Student: The target is a type-2 ice-structuring protein-like protein from Saccostrea cucullata.

Target sequence: IIFSVTELSSWKVFGKSQYLHIKKEIKWLDAQIECQNLGAKLAEIETLEENIFLKNITRKSNNGNTIIGGTDAFSQNRWRWSTTFKPITFSDWAPNKPDASGGDECLCLTADYDMAWDDWDCDSNQASFMCERIIV

Starting minibinder: MSVEEKIEEILKELQEAIKEFESNPEGKDFKKLMKELFKIADKIDEVLDLDISEEEEKVLKEFIKEARSLYLSILEYMAKNQ

This is the structural model for those sequences.
Amino acid sequence: IIFSVTELSSWKVFGKSQYLHIKKEIKWLDAQIECQNLGAKLAEIETLEENIFLKNITRKSNNGNTIIGGTDAFSQNRWRWSTTFKPITFSDWAPNKPDASGGDECLCLTADYDMAWDDWDCDSNQASFMCERIIV
Amino acid sequence: MSVEEKIEEILKELQEAIKEFESNPEGKDFKKLMKELFKIADKIDEVLDLDISEEEEKVLKEFIKEARSLYLSILEYMAKNQ
């Protein structure tokens, strides 16, 4: 049996949740499906403290973008967490972001701005991703 | 359009999305259906921002739960059939 290095990584605990950064670079919807297969969801960041925690995880292991669970693709500037369907209220947008017009936009943490938030096309871009699940 | 008419339209759209998922799921464009569910959620939030009764608010909150439930069902189906 061959497992990726990511599958051998332990989940990191913060609050009531645990998080796993998966290095496989895929599109946003496929990442959502991968997290679902792990009994998880793409990460949904609701507080400053959670945001700081996730930045620290990604800084150590990421030289690109990291997909998280937000989208405005269907809502024309109404950003929403895709699993809980909650509107996004806390944010950490990189300077001058979000800046996309039209099309389907999805959230990532971007190494270009120290893991602040960036919007990009859900259907054309690939990156590593962050899964979140509730500790039972 | 009245609040009541908006709620009725949202229900109709949600029922149509449910029927679309439940009909022949093989070969369906699930990405498009998932986008429609977010559009339905937006319409619900727009009505929730209006001056509405507690009963209307309850109904709309149940519609959000139904839309979310369908979205998660679609994800589960796609995960099984990849």

Tutor: All structures and outcomes here are computed predictions, untested by experiment.

Student: The first variant is Phe38Leu + Tyr71Ile. Binder Phe38 rests against target Thr71, Phe74, Arg80, Ser82 and Phe85, while binder Tyr71 touches Phe85 and hydrogen-bonds to target Gln32. What happens?

Tutor: It scores far below the start, which remains the working design. The binder can no longer be placed reliably. Smaller side chains probably cannot replace the broad aromatic surfaces, though either mutation could be responsible.

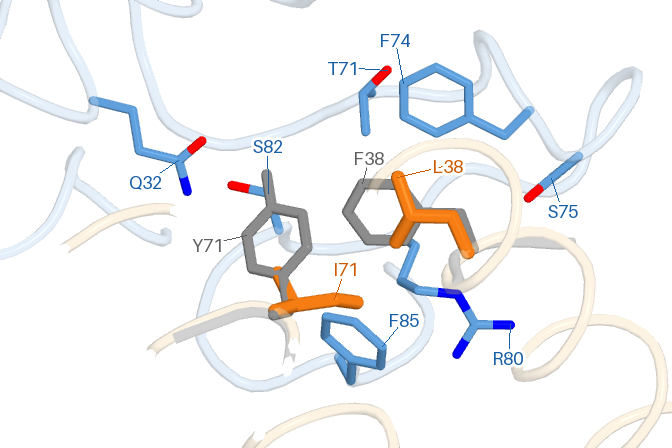
Phe38Leu + Tyr71Ile is overlaid on the earlier pose near target Gln32, Phe74 and Phe85, with old side chains gray, new ones orange and target residues blue. The close-ups each come from a single predicted structure, whose polar contacts are dashed; the discussion ignores those that don't recur across predictions.

Student: What about Met78Lys? The methionine lies against target Ile33.

Tutor: Predicted binding is reduced. Lysine still reaches Ile33, but its charged tip probably suits that hydrophobic neighbor less well.

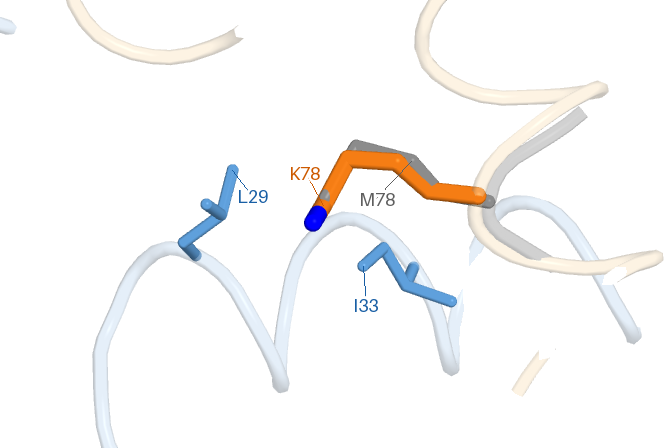
Met78Lys is shown with target Leu29 and Ile33.

Student: In Lys31Glu + Leu37Phe, the original lysine contacts target Leu29 and the leucine grazes target Phe85. How does that fare?

Tutor: It is computed to be strongly unfavorable. Phe37 makes little more of Phe85, and Glu31 sits near the target's negative Asp123. Repulsion is plausible, although the bulkier ring may contribute.

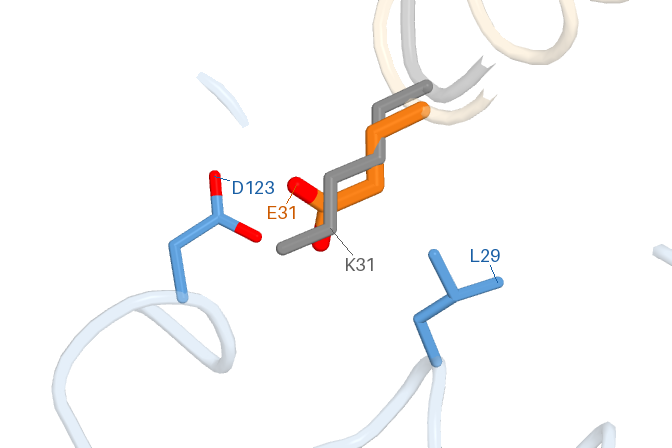
Lys31Glu appears beside target Leu29 and Asp123.

Student: Phe38Val + Ala79Leu changes that ring among target Phe74, Arg80 and Phe85 again, plus an alanine just within reach of target Ile33 and Asn37.

Tutor: This scores far below the working design. Leu79 meets target Gln36 and Asn37, but Val38 reaches only target Thr71 and Ala73, and binder Lys35 loses Phe74. Valine seems too small for the site, though its effect is not isolated.

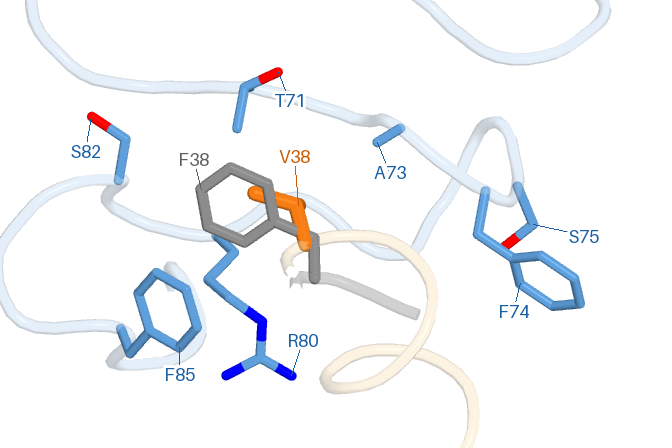
Phe38Val is shown among target Thr71, Ala73, Phe74, Arg80 and Phe85.

Student: And Lys31Phe + Phe38Asp, replacing the lysine on target Leu29 and the same ring?

Tutor: Predicted binding is greatly reduced, and no dependable binding arrangement emerges. Burying a carboxylate in place of a ring is probably costly, and losing the lysine may add to that.

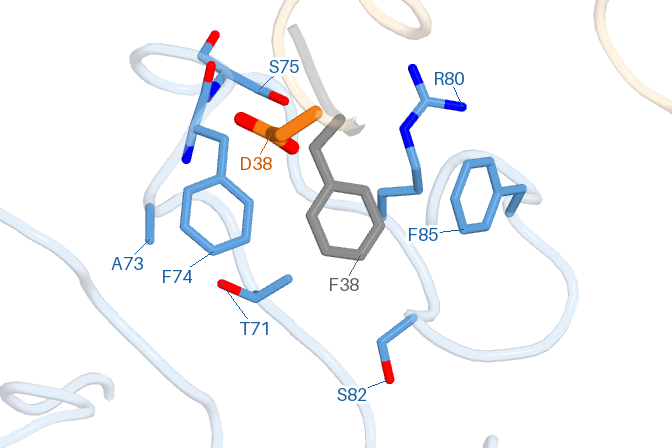
Phe38Asp is overlaid on the earlier pose near target Phe74, Arg80 and Phe85.

Student: Next is Asp45Met + Ala67Asp. Binder Asp45 forms a salt bridge with target Arg80, and Ala67 lightly brushes target Phe85.

Tutor: The pair is computed to be very unfavorable. Met45 touches Arg80 without pairing with its charge, while Asp67 sits at the edge of hydrophobic Phe85. Either could outweigh a new salt bridge between binder Glu46 and target Arg78.

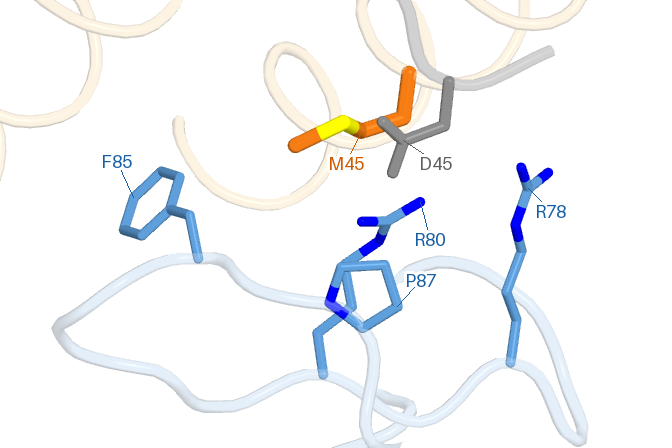
Asp45Met appears with target Arg78, Arg80, Phe85 and Pro87.

Student: What does Glu46Asp do? In the working design, that glutamate hardly contacts target Arg78.

Tutor: Predicted binding is improved, and this becomes the working design. Asp46 takes over the Arg78 salt bridge from binder Asp49, and binder Leu37 settles against target Phe85. The shorter, less flexible side chain may hold its charge in a better place.

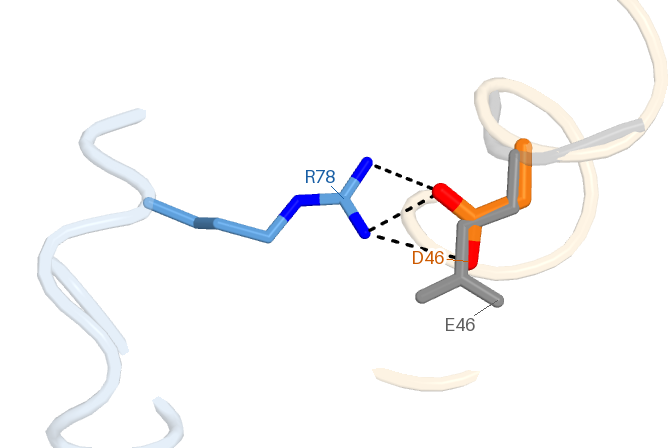
Glu46Asp is shown beside target Arg78.

Student: How about Lys35Arg, where the lysine forms a salt bridge with target Asp104?

Tutor: It scores about level with the working design, so lysine stays. Arginine keeps the bridge and adds packing against Asp104 and target Phe74, apparently to little benefit.

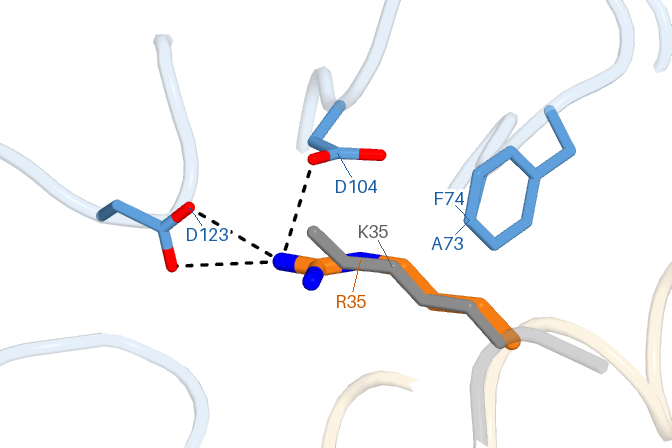
Lys35Arg appears with target Phe74, Asp104 and Asp123.

Student: And Ala79Asn, at the alanine that skims target Ile33 and Asn37?

Tutor: Predicted binding is essentially unchanged, and alanine is retained. Asparagine leans on Ile33 and hydrogen-bonds to Asn37, but that bond may merely replace one with water.

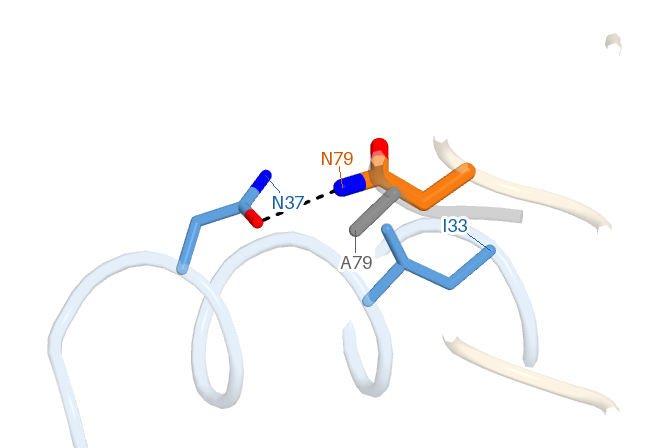
Ala79Asn is shown with target Ile33 and Asn37.

Student: Asp42Arg reverses a charge. The aspartate pairs with target Arg80 and contacts target Arg78, including through a backbone hydrogen bond.

Tutor: That variant scores far below the working design. The binder shifts, with Arg42 pairing with target Asp104 and binder Lys35 losing that partner. Other contacts form, but binder Leu37 leaves target Phe85 and binder Phe38 leaves target Thr71. The target's two arginines probably repel the new positive charge.

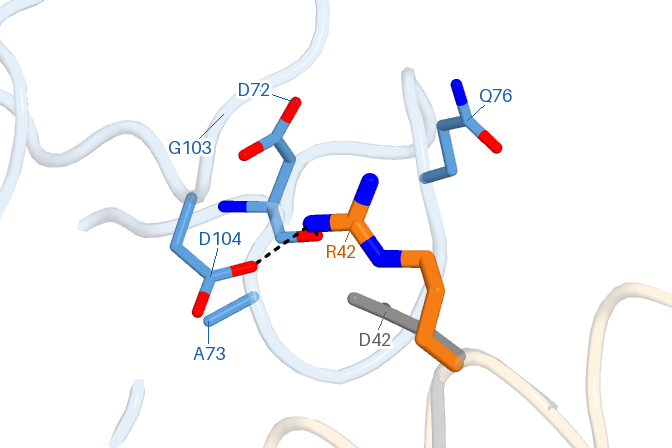
Asp42Arg is shown near target Ala73, Gln76 and Asp104, with the old binder overlaid on the new pose.

Student: What about Arg68Ile? The arginine hydrogen-bonds to the backbone of target Thr83 and lies along target Thr84 and Phe85.

Tutor: It is computed to be unfavorable. Isoleucine preserves the packing, but its side chain cannot make the hydrogen bond, which likely explains the drop.

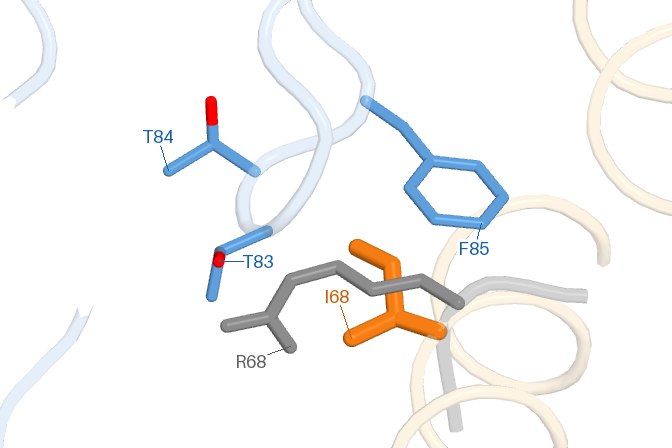
Arg68Ile appears beside target Thr83, Thr84 and Phe85.

Student: Lys35Leu returns to the lysine paired with target Asp104. What follows?

Tutor: Predicted binding is about the same, so the working design stands. Leu35 has no lasting target contact, and some packing on target Phe85 and Gln32 disappears. New salt bridges may compensate, from binder Lys31 to target Asp30 and binder Asp49 to target Arg78.

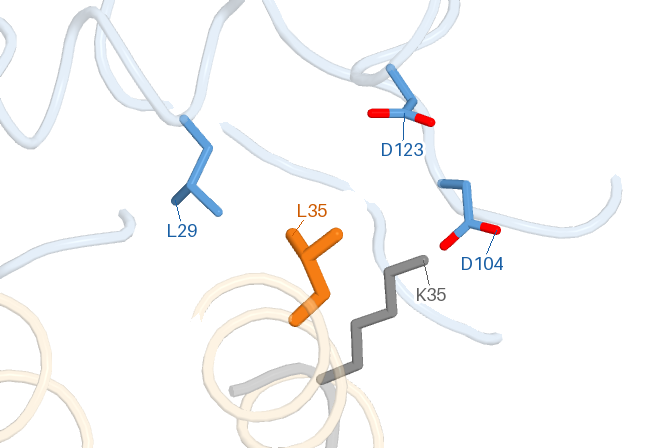
Lys35Leu is shown with target Leu29, Asp104 and Asp123.

Student: Asp45Gln + Ala79Ser changes an acid paired with target Arg80 and the alanine near target Ile33 and Asn37.

Tutor: Together they score below the working design. Ser79 touches target Gln36 and hydrogen-bonds to Asn37, while Gln45 only grazes Arg80 and target Pro87. The missing salt bridge is the likely cause, as it may be with methionine, but neither variant changes position 45 alone.

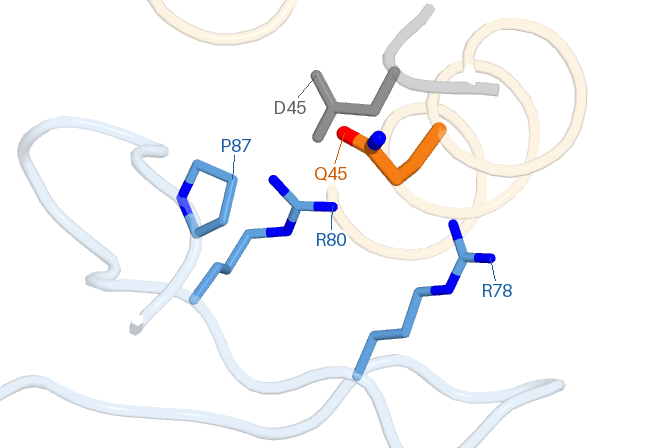
Asp45Gln appears with target Arg78, Arg80 and Pro87.

Student: How does Asp42Glu + Asp46Glu do? These aspartates pair with target Arg80 and Arg78, respectively.

Tutor: Predicted binding is sharply reduced. Both salt bridges vanish, although the charges are conserved. Glu42 hydrogen-bonds to the backbone of target Ser75 and still touches Arg78, Glu46 makes only glancing contact, and packing on target Phe85 thins. Side-chain length appears to matter here as well as charge.

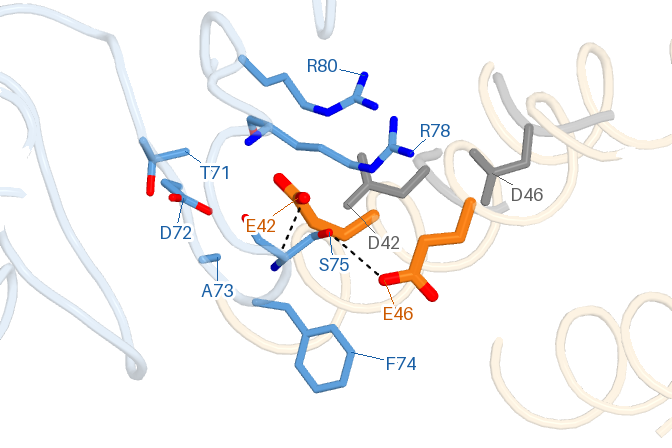
Asp42Glu + Asp46Glu is shown near target Ser75, Arg78 and Arg80.

Student: In Ala41Lys + Leu72Val, the alanine sits against target Arg80 and Phe85, and the leucine scarcely meets target Gln36 and Thr83.

Tutor: This is computed to be highly unfavorable. Lys41 hydrogen-bonds to the Phe85 backbone but brings positive charge close to Arg80, while Val72 has no persistent contact. Binder Leu37 and Ala67 lose Phe85, and binder Phe38 loses Arg80. Crowding and repulsion from lysine seem likely, though valine may share the blame.

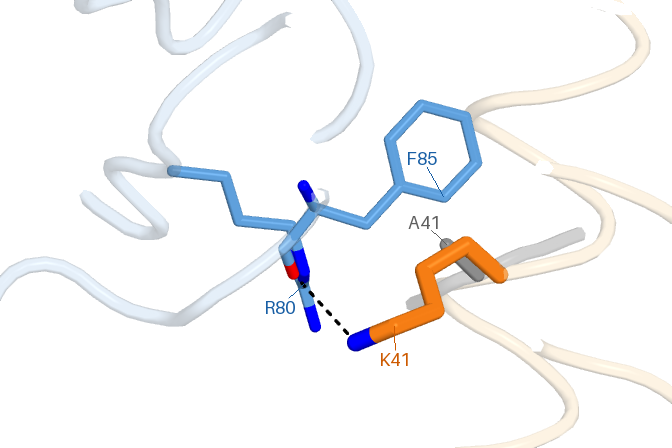
Ala41Lys appears beside target Arg80 and Phe85.

Student: And Leu11Lys + Arg68Gln? Leu11, in the binder's first helix, has no regular target contact, while Arg68 bonds to the backbone of target Thr83 and touches Thr84 and Phe85.

Tutor: It scores above the working design and replaces it. Gln68 keeps the packing and the hydrogen bond that isoleucine loses, and Lys11 stays off the target. The contacts do not explain the gain, and neither mutation can be credited alone.

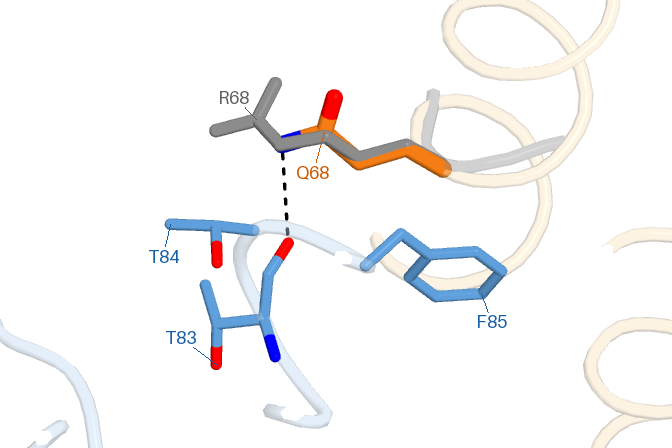
Arg68Gln is shown with target Thr83, Thr84 and Phe85.

Student: Which design is best overall?

Tutor: The one carrying Leu11Lys + Glu46Asp + Arg68Gln, which scores far above the start and has a confidently predicted interface.

Final sequence: MSVEEKIEEIKKELQEAIKEFESNPEGKDFKKLMKELFKIADKIDDVLDLDISEEEEKVLKEFIKEAQSLYLSILEYMAKNQ

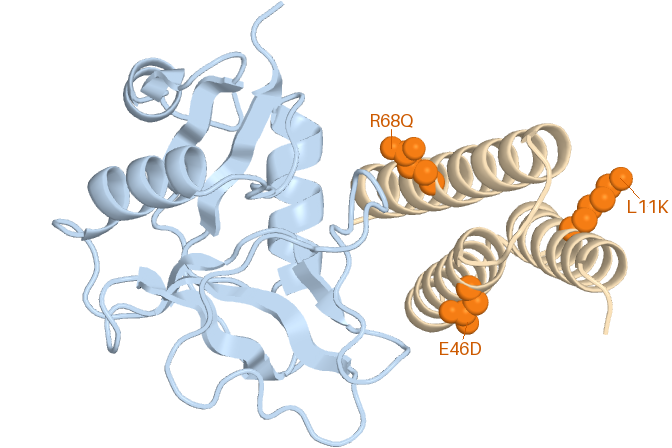
The final complex shows the target in pale blue and the binder in pale orange, with side chains that differ from the start as orange spheres.

Student: So what does this target want from a binder?

Tutor: The predictions favor a hydrophobic center on the binder's second and third helices. Aromatic Phe38 and Tyr71 surround target Phe85, together with binder Leu37 and the small Ala41 and Ala67, although the evidence for these comes from paired mutations. Beside them, short acids at binder positions 42, 45 and 46 meet target Arg78 and Arg80.

They also favor a hydrogen-bond donor at binder position 68 for the backbone of target Thr83, a nonpolar side chain at 78 against target Ile33, and probably lysine at 31 near target Asp123. Binder positions 35 and 79 tolerate the single mutations tried, with no clear gain from added contacts.

The changes to avoid, by these predictions, are shrinking or charging binder Phe38, placing positive charge near the target's arginines or negative charge near its Asp123, lengthening the acids at 42 and 46, and neutralizing the one at 45.